The target is the SMC-Scp complex subunit ScpB from a Syntrophomonadaceae bacterium, possibly a single domain of it.

Target sequence: MLVRDELKGAIEAILFVRHEPVKVKEIARITGASSEDVLVLLTELTKEYNEKKSGIQIINSSEGYAMCTRPFYHEYVRQANQPLVTKLSQAALETLAIIAYRQPLTRPEMEAVRGVRVDRVLQSLLKRGLIREVGQKAVPGRPMMYGTTHEFLKLFGLASLEELPRSQELTGE

Starting minibinder sequence: MSKFLKKLKKKLEEILKEKDPEKKAIELLIAAVKAAEEIPPSSLEVKEEYKKLVKEQFKKLKK

Co-folded model of the target and the binder:
């Protein structure tokens, strides 16, 4: 059992290492403390961070508490983060867009649209978790079909694929 | 809104001027993914503003 100052420090550390909001109940489970004690200390931490007006803040949302950078400093944070980002190639982006609007789609169908082989870019998109195998097409050869994932929708904050235009809507058909 | 997002909004507005509906949709998605790759995990509020901005642009495509 942690004393109060140690518990407060543990809560702070948990928020520091997480990338998404964390529920009070989850913090209580990790620390072994009551949800009431955790909530009191979260409220204190949130006030302290936000009143200090430093580069870091704590936000409280319906999904829980998160430690994050303040938007005012975004350009500094972005520049500092650039060396750690692996970017998709233009070929991968074009293939991803075709899949997004025309899914489900087989490799031969992608290659027909792109005019080039897509083997390498498909593996890149699969590795990133942006596309997935969605089943085999009921034609001779039973080629694998591909579609986008929940992670793809999450990038844009979309609830479903219905929020994207369908292929028919893009051609005016 | 951050300078990053103002720049993105301007780029998306330029893409929406494209006459070819399919080319417009493809370029919009590519620009959106490129922008998402630029937002650090710690920039949660910028990420939320980004999502609102991009969702608005996709709605303009759907008519």
């Amino acid at each position: 059992m942690l004393v109060r100052d140690e518990l407060k420090g543990a809560i702070e550390a948990i928020l520091f290492v997480r990338h998404e909001p964390v529920k009070v109940k989850e913090i209580a489970r990790i620390t072994g403390a009551s949800s009431e004690d955790v909530l009191v200390l979260l409220t204190e931490l949130t006030k302290e961070y936000n009143e200090k007006k430093s580069g870091i803040q704590i936000i409280n949302s319906s999904e829980g508490y998160a430690m994050c950078t303040r938007p005012f400093y975004h350009e500094y944070v972005r520049q500092a983060n650039q060396p750690l980002v692996t970017k998709l190639s233009q070929a991968a982006l074009e293939t991803l867009a075709i899949i997004a609007y025309r899914q489900p789609l087989t490799r031969p169908e992608m290659e027909a649209v792109r005019g080039v082989r897509v083997d390498r870019v498909l593996q890149s998109l699969l590795k990133r978790g942006l596309i997935r195998e969605v089943g085999q097409k009921a034609v001779p050869g039973r080629p694998m079909m591909y579609g986008t994932t929940h992670e793809f929708l999450k990038l844009f904050g979309l609830a479903s694929l219905e929020e994207l235009p369908r292929s028919q809507e893009l051609t005016g058909e | 809104m951050s300078k990053f997002l103002k720049k993105l909004k301007k780029k998306l507005e330029e893409i929406l001027k494209e006459k070819d509906p399919e080319k417009k949709a493809i370029e919009l998605l590519i620009a959106a993914v490129k922008a998402a790759e630029e937002i650090p995990p710690s920039s949660l509020e910028v990420k939320e503003e980004y999502k609102k901005l991009v969702k608005e642009q996709f709605k303009k495509l759907k008519k």

All structures here are models, so every effect on binding should be read as a prediction.

## Design 1

With valine in place of the binder's Glu22, leucine in place of Ala32 and isoleucine in place of Phe58, this design was predicted to bind far worse than the start. On helix 2, Val22 touched target Glu169 and Leu170 but could not keep the salt bridge to Arg102. On helix 3, Ile58 lost the aromatic ring's contact with target Phe156 and Leu164. The enlarged residue 32 still met target Phe156, while binder Lys51 and Val54 no longer did, suggesting disrupted packing there.

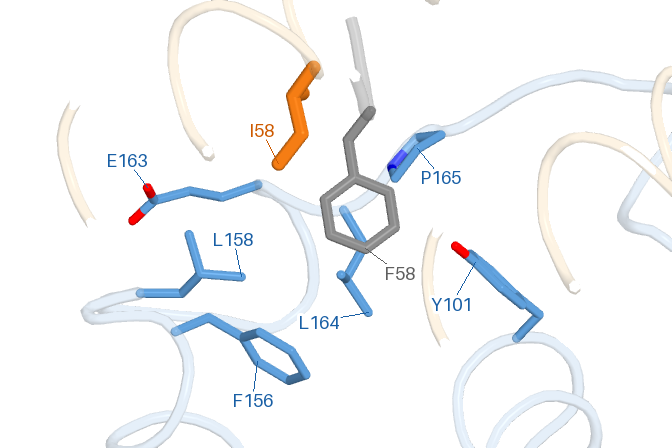
Isoleucine in place of Phe58, with the old side chain gray, the new one orange, and target residues including Phe156, Leu158 and Leu164 blue. Here and below, any dashes link polar atoms that lie close in one sampled model; only those that persist from model to model count as bonds in the text.

## Design 2

Asparagine in place of Ile26 and isoleucine in place of Leu44 made a better predicted binder, which became the current lead. Asn26, on helix 2, still lay against target Ala97, and Ile44, at the start of helix 3, still met target Ile59 and Cys68. These unchanged contacts did not explain the gain.

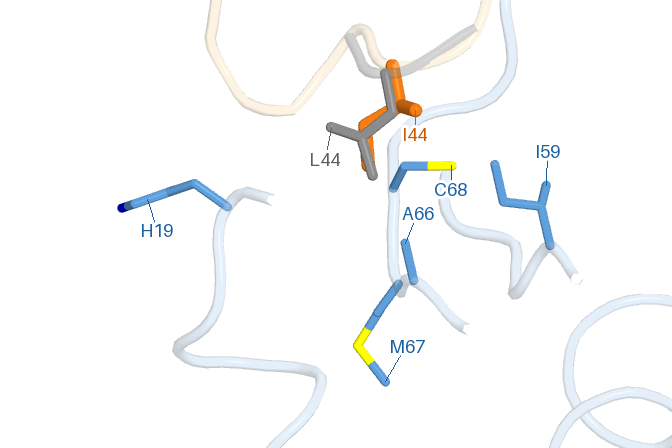
Isoleucine in place of Leu44, beside target Ile59, Ala66 and Cys68.

## Design 3

Glycine in place of Lys34 and tryptophan in place of Pro40 left the design far less likely to bind, by the model. No reliable complex emerged. In the current lead, Lys34 hydrogen-bonded to target Gln90 and rested on Leu93, while Pro40, in the loop after helix 2, fitted against target Val77, Arg78 and Asn81. Glycine may have loosened the helix, or tryptophan crowded the loop.

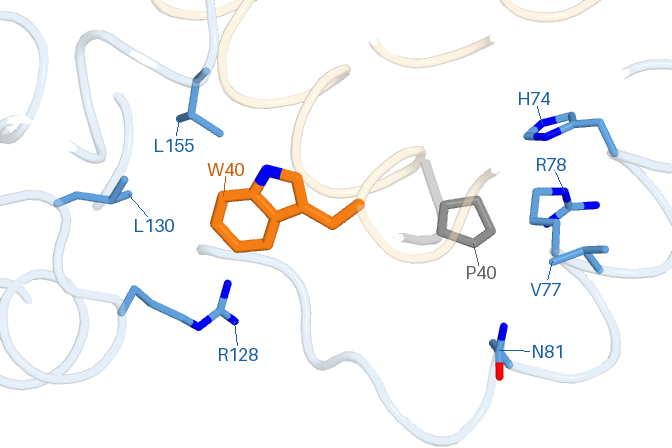
Tryptophan in place of Pro40, near target Val77, Arg78 and Asn81.

## Design 4

This design carried lysine in place of Val33, glutamate in place of Lys34 and aspartate in place of Pro40, and was expected to be a much weaker binder. Its position on the target was uncertain. Val33 had sat among target Leu93, Leu155 and Phe156, where burying a charge would probably be costly. The charge reversal next door and the loss of proline's rigidity could also have contributed.

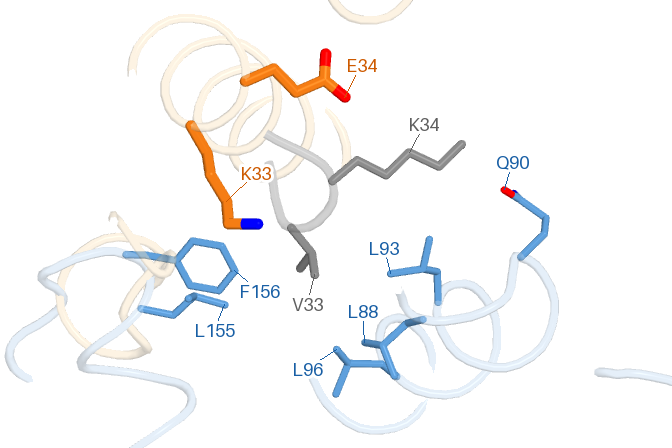
Lysine in place of Val33 and glutamate in place of Lys34, overlaid on the earlier pose near target Gln90, Leu93 and Phe156.

## Design 5

Tryptophan in place of Glu38, tryptophan in place of Pro40 and asparagine in place of Lys62 gave a far poorer predicted binder. The model could not place it with confidence. Glu38 had formed salt bridges with target Arg78 and Lys87. Lys62, near the binder's C-terminus, had paired with target Glu169 and hydrogen-bonded to the backbone of Glu162 and Leu164. Neutral replacements could not preserve those ion pairs, and tryptophan again displaced the loop proline.

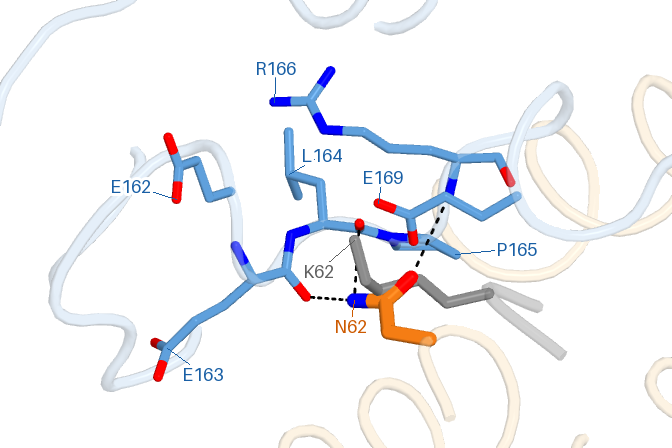
Asparagine in place of Lys62, near target Glu162, Leu164 and Glu169.

## Design 6

The edits were leucine in place of Pro41, phenylalanine in place of Glu45, tryptophan in place of Phe58 and valine in place of Lys62. The design was predicted to bind far worse, with no dependable pose. Pro41 had touched target His19, and Glu45 had hydrogen-bonded to target Gln57. Phenylalanine and valine lack the polar tips used at positions 45 and 62, and tryptophan may have been too large for the site at 58.

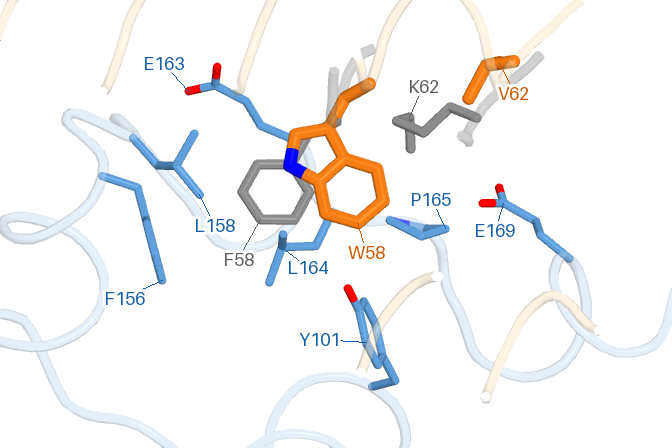
Tryptophan in place of Phe58 and valine in place of Lys62, overlaid on the earlier pose near target Phe156, Leu164 and Glu169.

## Design 7

With tyrosine in place of Phe4 and methionine in place of Ala25, the design was a poorer predicted binder. Tyr4, on helix 1, kept target His74 but lost Arg78. Met25 retained its backbone hydrogen bond to target Tyr101 and reached further, to Pro165, Arg166 and Ser167. That wider reach brought no net benefit, though either edit could have caused the decline.

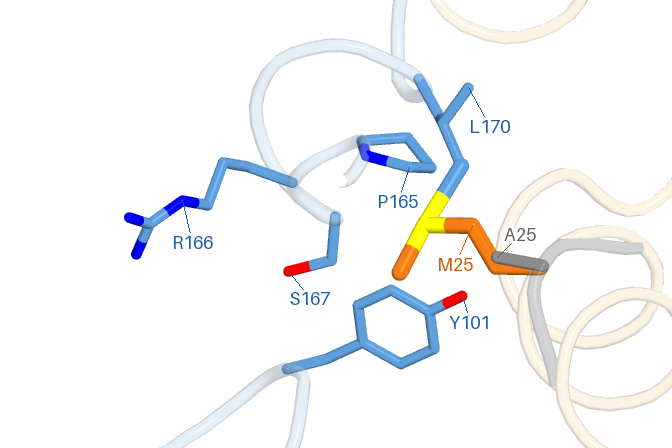
Methionine in place of Ala25, beside target Tyr101, Pro165 and Leu170.

## Design 8

Phenylalanine in place of Leu29, tyrosine in place of Ile30, glutamate in place of Ser42 and tryptophan in place of Ile44 made binding far less likely, by the model. Phe29 gained target Ala100 and Phe156 but lost Tyr101, while Tyr30 stayed on target Leu93 and Glu94. Glu42 kept its backbone bonds to target Thr69, and Trp44 traded target Cys68 for Pro21. Unedited binder residues Asn26, Lys34 and Val54 lost contacts, suggesting that the added bulk shifted the helices.

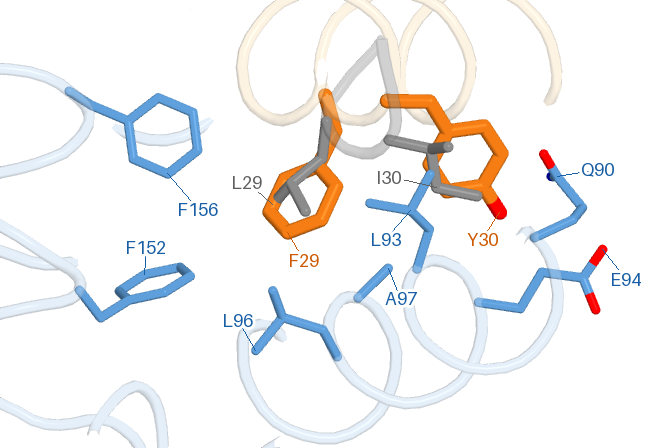
Phenylalanine in place of Leu29 and tyrosine in place of Ile30, near target Leu93, Ala97 and Phe152.

## Design 9

A much weaker binder was expected from isoleucine in place of Phe4, tryptophan in place of Glu37 and arginine in place of Lys62. Trp37, late in helix 2, touched target Lys87 and Leu88 but lost the salt bridge to Arg128 and the hydrogen bond to Leu88's backbone. Arg62 kept the positive charge yet engaged only target Glu163, and Ile4 lost target Arg78. Packing alone seemed a poor substitute for the polar links.

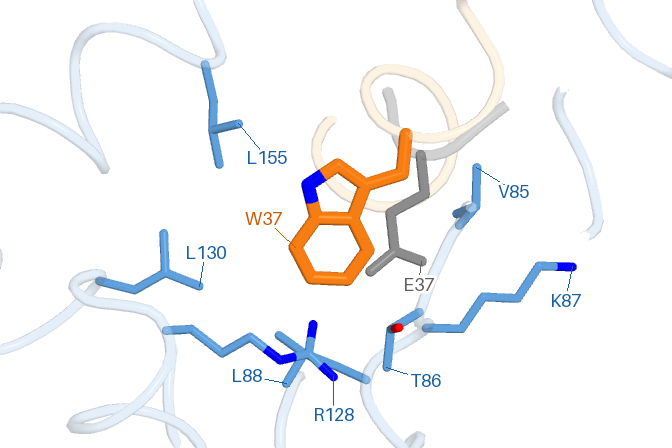
Tryptophan in place of Glu37, near target Lys87, Leu88 and Arg128.

## Design 10

This design had glutamine in place of Glu22, tyrosine in place of Lys34, threonine in place of Lys55 and asparagine in place of Leu61. It was a far poorer predicted binder, without a settled pose. The edits removed the charges that had paired Glu22 with target Arg102 and Lys55 with target Glu163. They also made the side chain facing target Pro165 polar, so several losses may have combined.

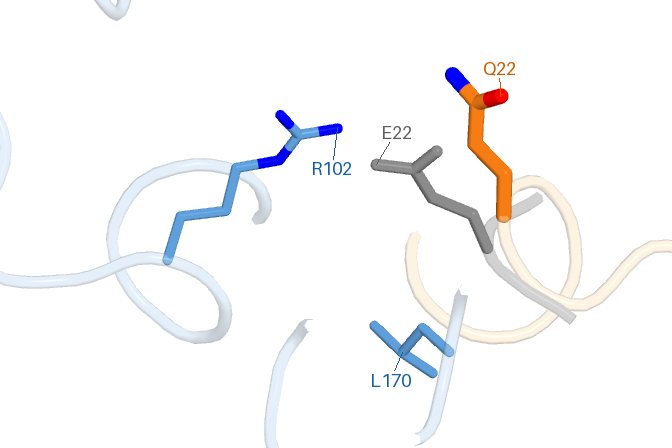
Glutamine in place of Glu22, overlaid on the earlier pose near target Arg102 and Leu170.

## Design 11

Given histidine in place of Lys34, asparagine in place of Val46 and isoleucine in place of Leu61, the design was predicted to bind far worse. No trustworthy complex was found. Val46 had rested on target His74 and Leu61 on target Pro165. Asparagine and isoleucine both favor helices less than leucine does, so helix 3 may have suffered, but the old contacts singled out no cause.

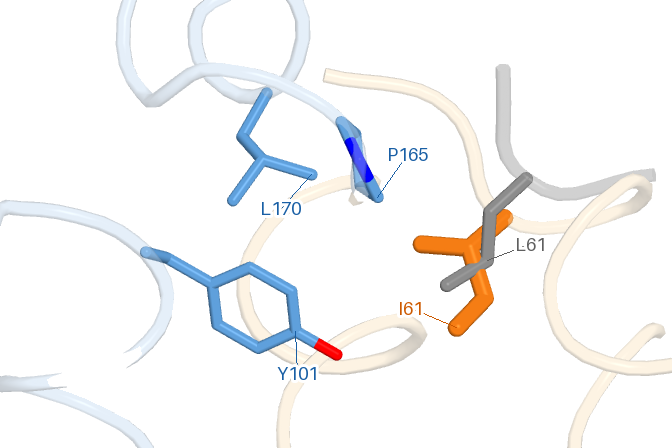
Isoleucine in place of Leu61, overlaid on the earlier pose near target Tyr101, Pro165 and Leu170.

## Design 12

Glutamine in place of Glu22, phenylalanine in place of Ala32, proline in place of Ser42 and leucine in place of Lys47 produced a design expected to be a much weaker binder. Its pose was unresolved. Ser42 had bonded to target Thr69 through its backbone, and proline has no amide hydrogen to donate. Phe32 may have crowded target Phe156, and the charge facing target Arg102 was again gone. Lys47 had made no lasting contact.

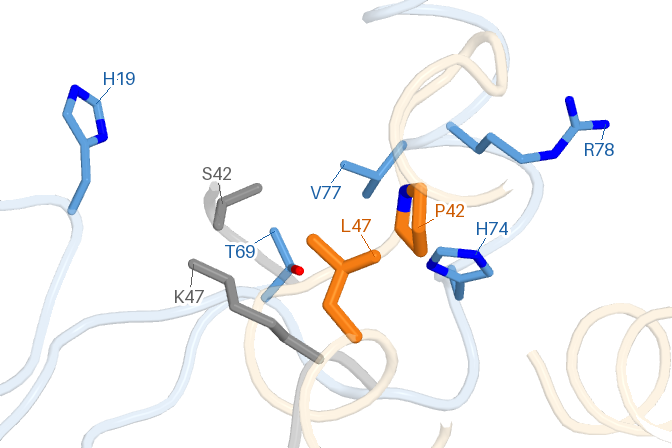
Proline in place of Ser42 and leucine in place of Lys47, overlaid on the earlier pose near target His19, Thr69 and His74.

## Design 13

With glutamine in place of Glu45, leucine in place of Glu48 and glutamine in place of Lys51, the design was predicted to bind better and became the current lead. All lay on helix 3. Gln45 kept the hydrogen bond to target Gln57, which needs no charge. Gln51 stayed against target Phe156 and Gly157 and added a hydrogen bond to Lys154's backbone, a plausible source of the gain. Leu48 only grazed target Pro21, Ile59 and Ser61. Elsewhere, binder Glu38 took up a hydrogen bond to target His74 as binder Ser43 lost one.

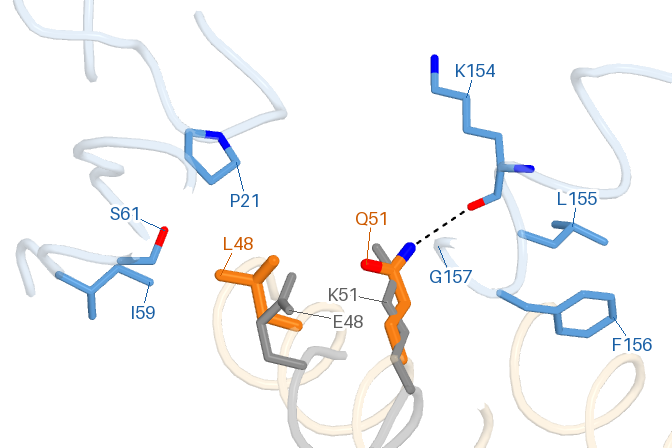
Glutamine in place of Lys51 and leucine in place of Glu48, near target Ile59, Lys154 and Phe156.

## Design 14

Isoleucine in place of Leu29, proline in place of Glu37, glutamine in place of Glu38 and glycine in place of Leu48 left the design far less likely to bind, by the model. It could not be placed reliably. The acids that had paired with target Arg128, Arg78 and Lys87 were gone, and proline and glycine tend to destabilize helices. Isoleucine also changed the shape presented to target Ala97, Tyr101 and Phe152.

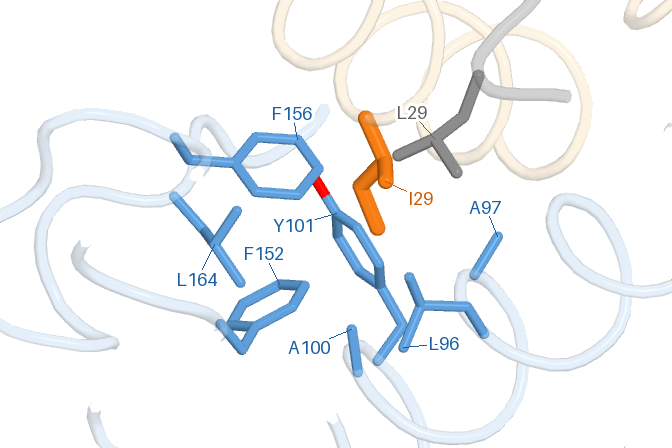
Isoleucine in place of Leu29, near target Ala97, Tyr101 and Phe152.

## Design 15

The edits were glutamate in place of Ala31, alanine in place of Ser43, glutamate in place of Lys52 and glutamine in place of Lys63. This was a better predicted binder and became the current lead. Ala43, in the loop, only brushed target Thr69 and His74, and the other edited residues made no lasting target contact. Binder Lys34 even lost its hydrogen bond to target Gln90. The contacts left the gain unexplained, although reducing the binder's positive charge may have helped.

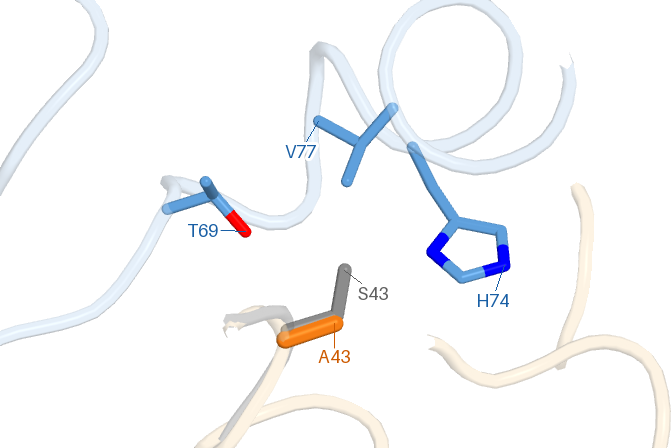
Alanine in place of Ser43, near target Thr69, His74 and Val77.

## Design 16

Phenylalanine in place of Glu22, methionine in place of Ile39, phenylalanine in place of Pro41 and aspartate in place of Phe58 gave a design predicted to bind far worse. No convincing pose remained. Asp58 put a charge where a ring had met target Phe156, Leu158 and Leu164, and Phe22 could not form a salt bridge with target Arg102. The loop residues that had touched target His74 and His19 changed too.

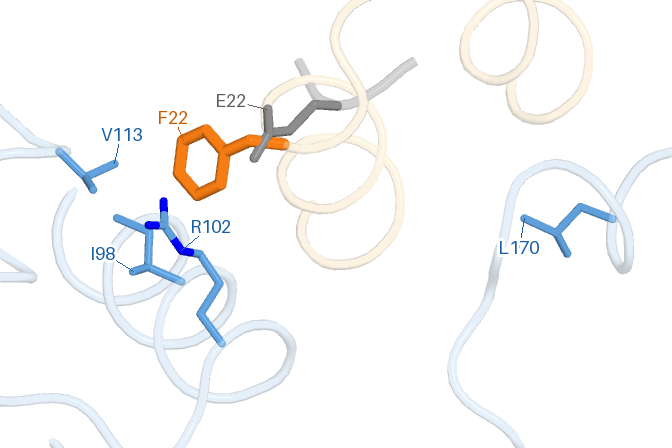
Phenylalanine in place of Glu22, near target Arg102 and Leu170.

## What the target wants

Design 15 was the best overall, carrying forward the edits of designs 2 and 13. It had a confidently modeled interface and was predicted to bind far better than the start.

Final sequence: MSKFLKKLKKKLEEILKEKDPEKKANELLIEAVKAAEEIPPSAIQVKLEYQELVKEQFKKLKQ

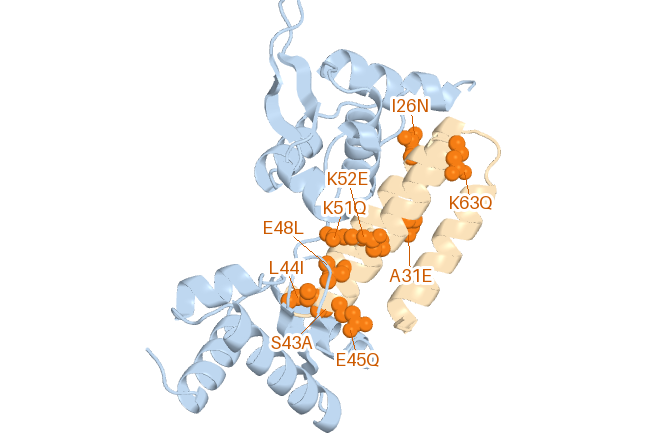
The final complex, with the target pale blue, the binder pale orange and side chains that differ from the start as orange spheres.

Every design combined edits, so these preferences are inferences. The predictions favor a closely fitted nonpolar core: binder Ala25, Leu29, Ile30, Ala32 and Val33 against target Leu93, Ala97, Tyr101, Phe152 and Phe156, with binder Val54, Phe58 and Leu61 covering target Phe156, Leu158, Leu164 and Pro165.

Around that core, they favor acids at binder positions 22, 37 and 38, facing target Arg102, Arg128, Arg78 and Lys87, and lysine at 62, facing target Glu169. Binder Lys34 seems worth keeping even without its hydrogen bond, since every design replacing it fared badly. The favored binder loop keeps Pro40, Pro41 and the backbone bonds from Ser42 to target Thr69. Beyond it, isoleucine at 44 and neutral, hydrogen-bonding glutamines at 45 and 51 suited the modeled interface.

The predictions argue against adding bulky aromatics, burying charges in the core, removing the acids above, or putting proline or glycine into the helices. The predicted gains came from modest edits, mostly at the interface's margins, that left its core largely intact.